# Antibody Fv variants against a DUF4326 domain-containing protein

The target is a DUF4326 domain-containing protein from Actinomycetes.

Target sequence: MTPRQIALDTEPRRLQRRRTKGWRAPASAVYVGRGSRWGNPFMLAPAASQRGGLLDMWAVEYKGRKLGRWDDSAAARADAVDRYSRWIRETGQADLVAQARRELAGRDLMCWCKTTDPCHADVLLRLANGGRA

Starting Fv, numbered sequentially along each chain: VH: QVQLQQSGPRLVRPSQTLSLTCAISGDSITSSVSILSWIRQSPSRGLEWLGRTIYSVSPYNDYAVSVKSRITVNPDTSRNQFTLQLNSVTPEDTALYYCARSSQDDGGKELDYWGQGTLVTVSS VL: QSALTQPASVSGSPGQSITISCTGTSSNIGYTNLVSWYQQHPDKAPKVLLYDVSTRPSGVSSRFSGSKSGNTASLTISGLQAEDQADYHCSSKARDSPYVFGGGTKLTVL

In silico complex, binder last:
């Protein structure tokens, strides 16, 4: 392998954390999901349509405020990631961004989401490694 | 005023790929989460949802089980369009094809805006 | 073969009320209020009449009303008018699809 190929193979990636027996997180990876300081504050919750009575939708919530309702969790997750991307670029998050660039640069980022699903970890990867959120 | 304008060929031969484009005007695919669907209509099947792309930071695609192995829906944010590709078509794919956009507010599932429709015939 | 069952046709005279049924299963209409109705005139795209079972978008006449009970949703058109002659389609969220549709009902105004 050439030096350039080695560098490409070691670029930081998004990983899926697993619950299967025997799975271990890479030592260099950082958990960025719920419960960490890196967690997405835009959370999913079961919700009802405007008619009410049945929990047949998903809401995106921020500090207890419902921001939107979606027909399934994938759509709601996409909305939560979109809102996270906009939120982290606001001036109120400047300290968090600076911390991400210090602590997450060059590291694999790990969350429970499938690597093919929308996840705020993709926003953090770009942000921490010299990109825009 | 949001409008959806469809384009694409009206005759496709069996085993080929059906490709359609839907251009959106009056709103941007990237201004908020966009849910963009393809639906077809035939006398024997009525309206049938084929798939959608849910675009935010990146696309999430969702396809009907009946066509899942043959379908691709792609957003093109630079042209404010999205496309349908349906591979390996047969005469059973002959239908009137619509693109549609879902509501962006509470309720989020009704198809508010529809393209004009494209009648696609699959025949040798 | 539609996931939701509608009568193929229904007819009525001007001024009458008619009801179009849409029957599904516990995997669609039975578990959700995400049920919509669309009107389609010849050579036109469908237009939403009702969503969330019974909510009318702005510009839709109060003559159109909706309800659901168990696995069956219903569209009622009161004060039937000639321009109501069209195809009517129900749709529902399903557990495995965001949209499943009925086969459509042709309404004839006599």
């Amino acid at each position: 392998m050439t030096p350039r190929q080695i560098a490409l193979d070691t670029e930081p990636r998004r990983l899926q954390r697993r619950r299967t027996k025997g799975w271990r997180a890479p030592a260099s990876a950082v958990y960025v999901g719920r419960g960490s300081r890196w967690g997405n504050p835009f959370m999913l919750a079961p919700a009802a349509s405007q008619r009410g009575g049945l929990l047949d939708m998903w809401a995106v919530e921020y500090k207890g405020r419902k921001l939107g309702r979606w027909d399934d969790s994938a759509a709601a997750r996409a909305d939560a990631v979109d809102r996270y991307s906009r939120w982290i670029r606001e001036t109120g998050q400047a300290d968090l961004v600076a911390q991400a660039r210090r602590e997450l640069a060059g590291r694999d980022l790990m969350c429970w989401c499938k690597t093919t699903d929308p996840c705020h970890a993709d926003v953090l990867l770009r942000l921490a490694n010299g990109g825009r959120a | 005023q949001v409008q959806l304008q469809q384009s694409g060929p009206r005759l496709v031969r069996p085993s080929q790929t059906l490709s359609l484009t839907c251009a959106i005007s009056g709103d941007s695919i990237t201004s908020s989460v966009s849910i963009l669907s393809w639906i077809r209509q035939s006398p024997s099947r009525g309206l049938e949802w084929l798939g959608r792309t849910i675009y935010s930071v990146s696309p999430y695609n969702d396809y009907a089980v009946s066509v899942k192995s043959r379908i691709t829906v792609n957003p093109d944010t630079s042209r404010n369009q999205f496309t349908l590709q349906l591979n390996s078509v047969t005469p059973e794919d002959t239908a009137l094809y619509y693109c549609a956009r879902s509501s962006q507010d509470d309720g989020g599932k009704e198809l508010d805006y529809w393209g004009q429709g494209t009648l696609v015939t699959v025949s040798s | 073969q539609s996931a939701l069952t509608q009568p193929a046709s229904v007819s009525g005279s001007p001024g009458q009320s008619i009801t179009i049924s849409c029957t599904g299963t516990s995997s669609n209409i039975g578990y959700t209020n995400l049920v919509s109705w669309y009107q389609q005139h010849p050579d036109k795209a469908p237009k939403v009449l009702l969503y969330d079972v019974s909510t009318r978008p702005s510009g839709v006449s109060s003559r159109f009303s909706g309800s659901k009970s168990g696995n069956t949703a219903s569209l009622t058109i009161s004060g039937l008018q000639a321009e109501d002659q069209a195809d009517y389609h129900c749709s529902s969220k399903a557990r495995d699809s965001p949209y499943v549709f009925g086969g459509g009902t042709k309404l004839t105004v006599l």

All structures and effects reported here come from computational prediction, not from measurement.

## 1. Light-chain Ser54Asp

Light-chain Ser54Asp, in CDR-L2, leaves computed binding about level with the starting design, which remains the baseline. The serine's hydrogen bond to target Arg51 becomes a salt bridge. Losses elsewhere may offset this: light-chain Asp52 gives up hydrogen bonds to the target backbone, and heavy-chain Arg52 its salt bridge to target Asp71.

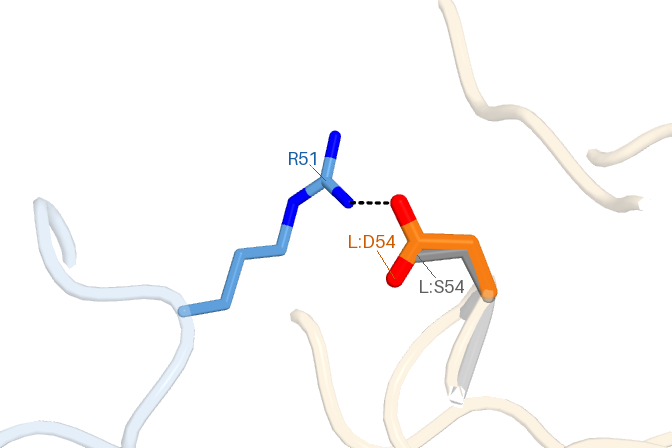
Light-chain Ser54Asp beside target Arg51, with the old side chain in gray, the new one in orange and the target in blue. In every panel, a dashed line is a polar contact in that particular model; the text follows the consensus of the predictions, so the two can differ.

## 2. Light-chain Leu34Tyr

With light-chain Leu34Tyr, computed binding goes down sharply. The CDR-L1 leucine rests against target Met57 and Asp71, whereas the tyrosine variant cannot be placed reliably on the target. The ring may be too large for this space.

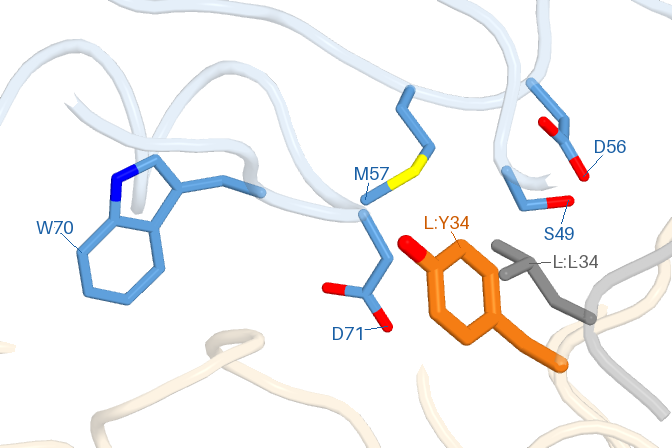
Light-chain Leu34Tyr with target Ser49, Asp56, Met57, Trp70 and Asp71.

## 3. Heavy-chain Lys109Arg

Heavy-chain Lys109Arg, in CDR-H3, is computed to be favorable and enters the baseline. Lysine lies against target Asp71, while arginine only grazes it. Elsewhere, heavy-chain Ile54 gains contact with target Ala74, and light-chain Asp52 loses its hydrogen bond to the backbone of target Gln50. These changes do not clearly explain the gain.

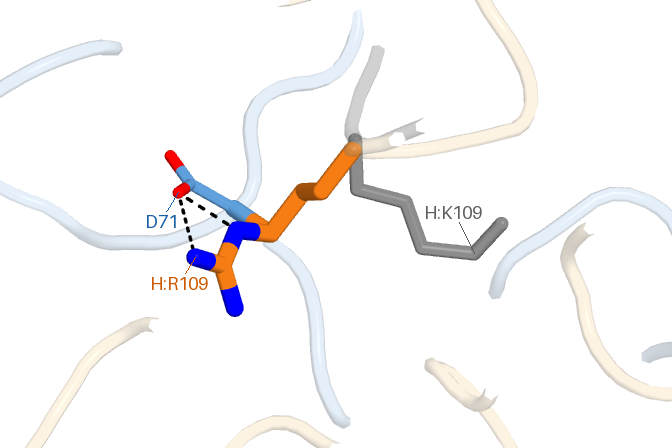
Heavy-chain Lys109Arg with target Asp71.

## 4. Heavy-chain Arg52Asn

Computed binding goes down with heavy-chain Arg52Asn. The CDR-H2 arginine forms salt bridges with Asp71 and Asp72 in a target loop, but the shorter, neutral asparagine holds no lasting contact. The pose shifts, and heavy-chain Val33 parts from target Trp70 and Ala78, suggesting that the charge pairing helps position the heavy chain.

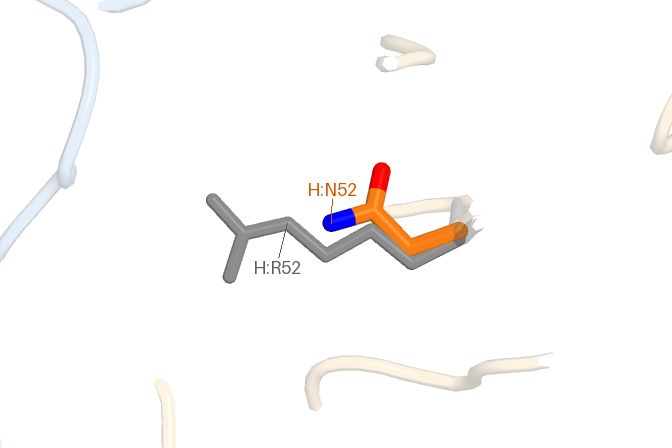
The site of heavy-chain Arg52Asn, with the old binder superimposed on the new pose.

## 5. Heavy-chain Ser56Arg

Heavy-chain Ser56Arg, also in CDR-H2, is computed to be unfavorable. Serine sits against Ala78 in a target helix and hydrogen-bonds to its backbone. Arginine instead reaches target Trp70, Asp79 and Asp82, forming a salt bridge with Asp79. The pose moves, however, and heavy-chain Val33 leaves target Ala78 and Asp79. Making room for the long side chain probably costs more than the salt bridge returns.

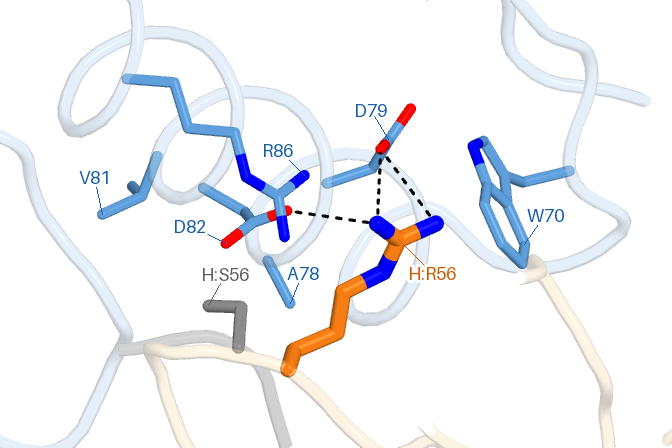
Heavy-chain Ser56Arg with target Trp70, Ala78, Asp79, Val81, Asp82 and Arg86.

## 6. Heavy-chain Gln104Tyr

Heavy-chain Gln104Tyr is computed to be strongly unfavorable. This CDR-H3 glutamine has no consistent target partner in the baseline, while tyrosine meets target Trp70 and hydrogen-bonds to target Asp79. Other contacts rearrange: light-chain Lys93 loses its hydrogen bond to the backbone of target Asp56, and heavy-chain Asp106 its salt bridge to target Arg69. The ring may disturb the surrounding fit despite making contacts of its own.

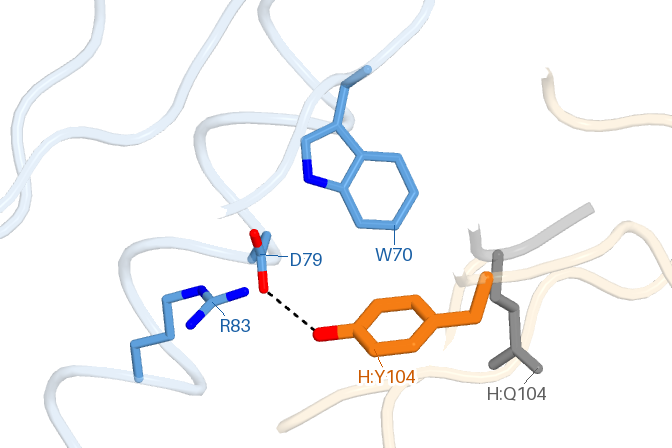
Heavy-chain Gln104Tyr with target Trp70, Asp79 and Arg83.

## 7. Heavy-chain Ile35Tyr

In CDR-H1, heavy-chain Ile35Tyr sends computed binding down steeply. Tyrosine keeps the isoleucine's contact with target Trp70 and adds target Ala75. However, heavy-chain Ser31, Ile54 and Asp106 lose their respective interactions with target Arg86, Ala74 and Arg69. As in the preceding trial, extra bulk beside the target tryptophan is a plausible cause.

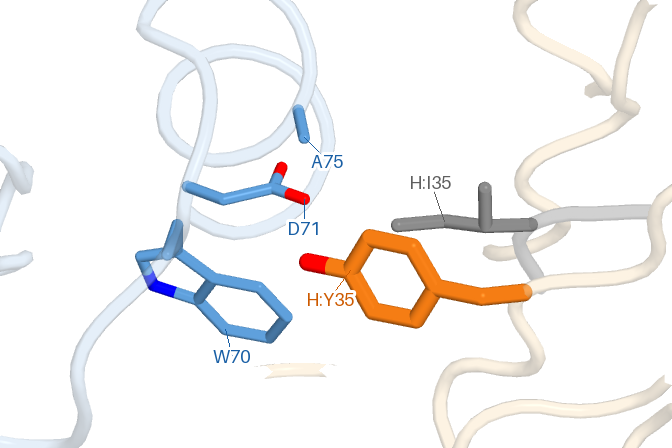
Heavy-chain Ile35Tyr with target Trp70, Asp71 and Ala75.

## 8. Light-chain Thr55Glu

Light-chain Thr55Glu is computed to be roughly neutral. Neither side chain at this CDR-L2 position engages the target steadily. The salt bridge between heavy-chain Asp106 and target Arg69 disappears here too, so its loss alone is unlikely to explain the previous two results.

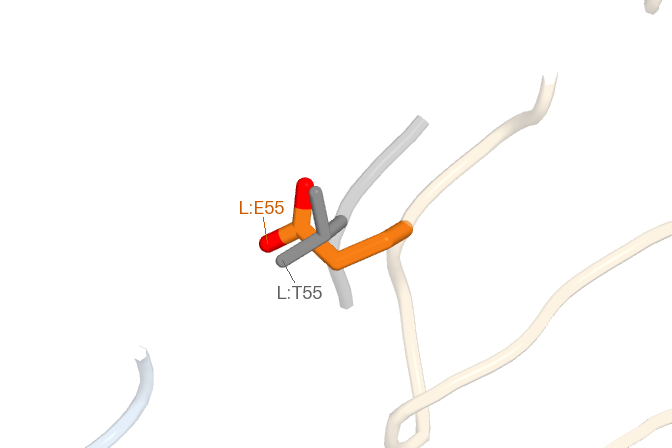
The site of light-chain Thr55Glu.

## 9. Heavy-chain Gly107Leu

Computed binding is essentially unchanged by heavy-chain Gly107Leu, and the glycine stays. Leucine gives this previously unengaged CDR-H3 position a contact with Gln50 in a target loop, while heavy-chain Asp106 again loses its salt bridge. A hydrophobic group may have little to gain against a polar glutamine.

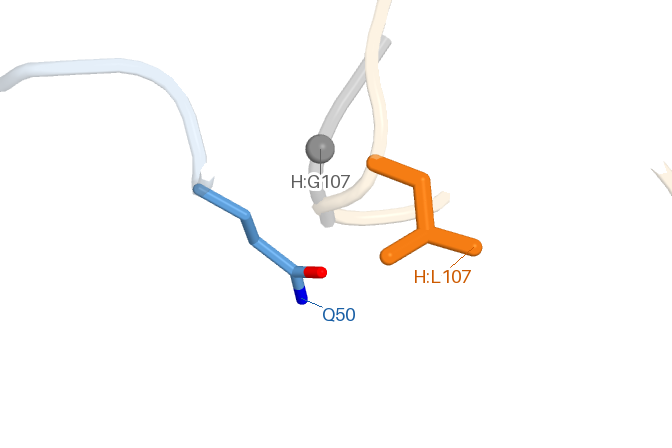
Heavy-chain Gly107Leu with target Gln50.

## 10. Heavy-chain Arg109Glu

The charge reversal heavy-chain Arg109Glu is computed to be highly unfavorable. Arginine lightly touches target Asp71, and the glutamate variant yields no dependable model of the complex. Repulsion from target Asp71 and Asp72 is a reasonable inference, since both lysine and arginine fare much better here.

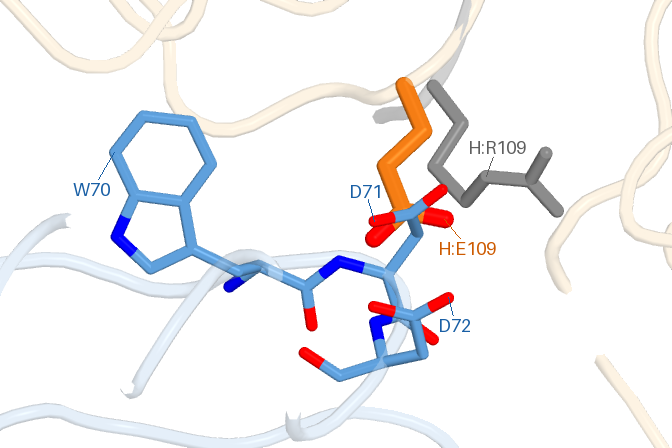
Heavy-chain Arg109Glu superimposed on the baseline pose, with target Trp70, Asp71 and Asp72.

## 11. Heavy-chain Ser32Gly

Computed binding goes up with heavy-chain Ser32Gly, which is carried forward. The CDR-H1 serine brushes target Asp82 and Arg86, and glycine brushes only Asp82. The backbone of heavy-chain Ser31 loses its hydrogen bond to target Arg86, while heavy-chain framework residue Asp62 no longer sits near the like charge of target Asp72. Reduced repulsion or greater loop freedom could contribute.

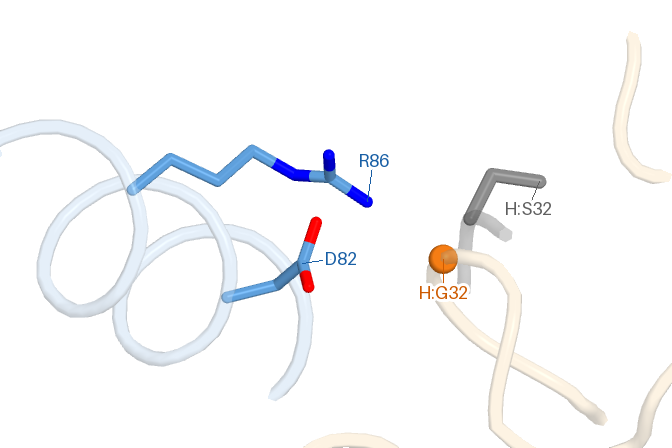
Heavy-chain Ser32Gly with target Asp82 and Arg86.

## 12. Heavy-chain Gly107Ser

Heavy-chain Gly107Ser makes little difference to computed binding and is not retained. In the current baseline, the glycine shares a backbone-to-backbone hydrogen bond with target Arg69. Serine only skims target Arg69 and Trp70, while light-chain Asp52 gains a hydrogen bond to the backbone of target Arg51. Together with the leucine result, this suggests a tolerant position.

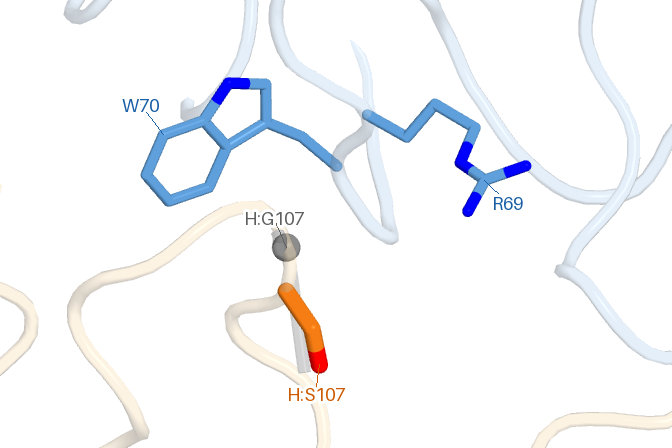
Heavy-chain Gly107Ser with target Arg69 and Trp70.

## 13. Light-chain Val53Asp

With light-chain Val53Asp, computed binding holds about steady and the baseline stands. The CDR-L2 valine lies against target Arg51, but aspartate hardly reaches it despite the complementary charge. The backbone of light-chain Asp52 gains a hydrogen bond to that arginine, while light-chain Thr32 loses its hold on target Asp56. Again, an acid near target Arg51 brings no predicted benefit.

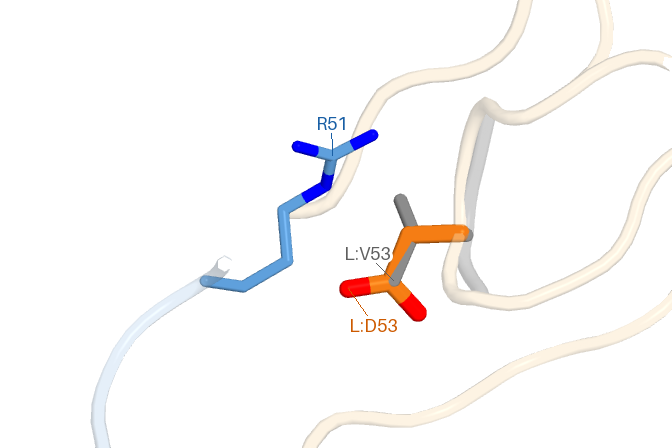
Light-chain Val53Asp with target Arg51.

## 14. Heavy-chain Val33His

Computed binding goes far down with heavy-chain Val33His. The CDR-H1 valine nestles between Trp70 on a target strand and Ala78 and Asp79 on a target helix, whereas histidine keeps no stable contact. New hydrogen bonds from heavy-chain Ser56 and the Val57 backbone to target Asp82 do not compensate. The larger, more polar ring probably cannot occupy the valine's niche.

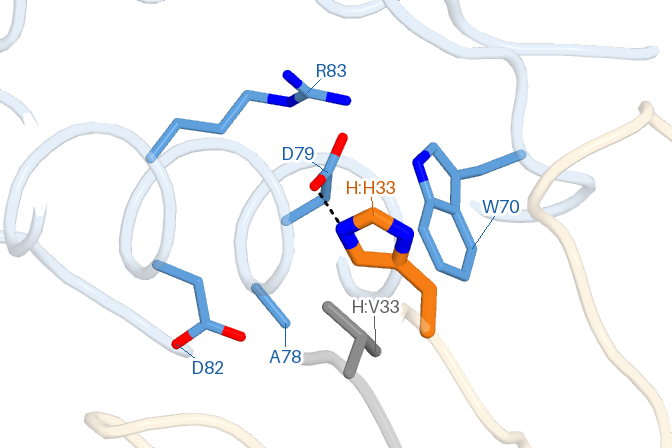
Heavy-chain Val33His with target Trp70, Ala78, Asp79, Asp82 and Arg83.

## 15. Heavy-chain Asp106Ser

Heavy-chain Asp106Ser, in CDR-H3, is computed to be favorable and joins the baseline. The salt bridge with target Arg69 gives way to a faint contact with target Met57. Heavy-chain Arg52 regains its salt bridge to target Asp71, and heavy-chain Arg109 moves from that aspartate to target Met57. The gain may come from this rearrangement, even though heavy-chain Asp62 again approaches target Asp72.

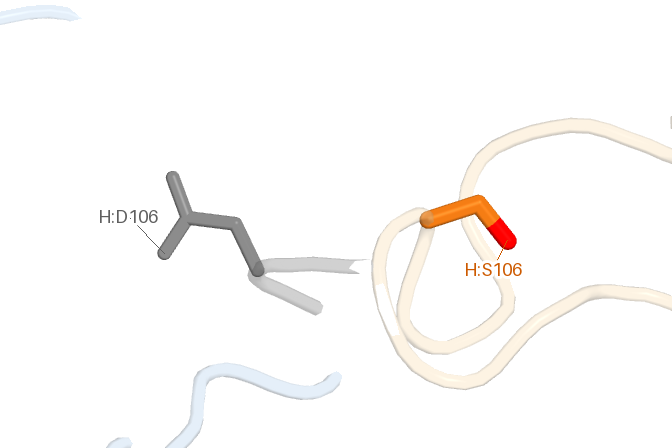
The site of heavy-chain Asp106Ser, with the old binder superimposed on the new pose.

## 16. Heavy-chain Gly108His

Heavy-chain Gly108His takes computed binding down. The CDR-H3 glycine has marginal contact with target Asp71, and histidine adds only a similarly light touch on target Met57. On either side, heavy-chain Gly107 loses its backbone hydrogen bond with target Asp71, and heavy-chain Arg109 leaves target Met57. Glycine may permit a loop shape that supports both neighbors.

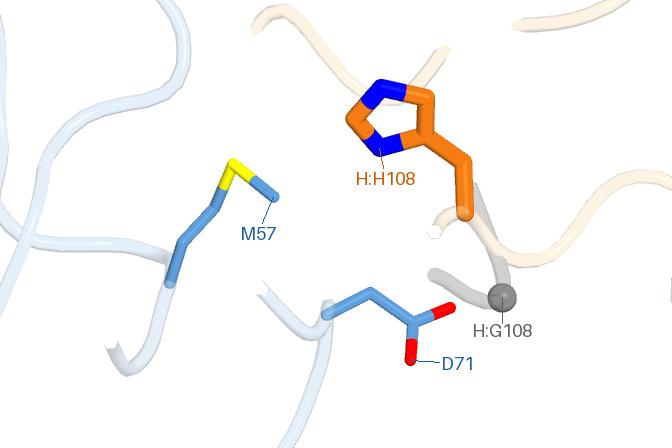
Heavy-chain Gly108His with target Met57 and Asp71.

## Final design and interface preferences

The best design carries heavy-chain Ser32Gly/Asp106Ser/Lys109Arg. Its computed binding is far above that of the starting design, and its interface is predicted with confidence.

Final Fv: VH: QVQLQQSGPRLVRPSQTLSLTCAISGDSITSGVSILSWIRQSPSRGLEWLGRTIYSVSPYNDYAVSVKSRITVNPDTSRNQFTLQLNSVTPEDTALYYCARSSQDSGGRELDYWGQGTLVTVSS VL: QSALTQPASVSGSPGQSITISCTGTSSNIGYTNLVSWYQQHPDKAPKVLLYDVSTRPSGVSSRFSGSKSGNTASLTISGLQAEDQADYHCSSKARDSPYVFGGGTKLTVL

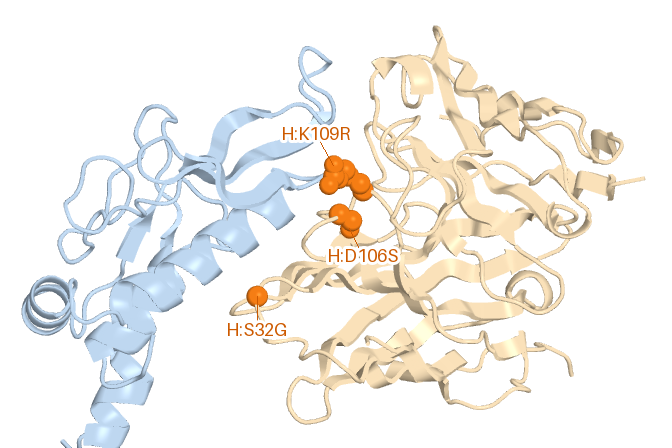
The final complex, with the target in pale blue, the binder in pale orange and the side chains that differ from the start as orange spheres.

The predictions favor compact hydrophobic side chains around target Trp70 and the adjoining helix, supplied by heavy-chain Val33 and Ile35, with the small heavy-chain Ser56 bonding to the backbone of target Ala78. Light-chain Leu34 provides an aliphatic surface against target Asp56, Met57 and Asp71. Near target Asp71 and Asp72 they favor positive charge: heavy-chain Arg52 forms the salt bridges, and arginine is the best residue tried at heavy-chain position 109. Heavy-chain Ile54, Val57 and Tyr60 and light-chain Thr32, Asn33, Asp52 and Lys93 also line the modelled interface, but are untested.

In the heavy-chain loops, the predictions prefer small residues: glycine at 32 and 108, and serine at 106. They disfavor the bulkier replacements tried at heavy-chain 33, 35, 56, 104 and 108 and light-chain 34, an acid at heavy-chain 109, and loss of heavy-chain Arg52. Added acids in CDR-L2 and side chains at heavy-chain 107 make little computed difference. Overall, the predictions favor preserving the close fit around target Trp70 and Asp71 over adding contacts with larger side chains.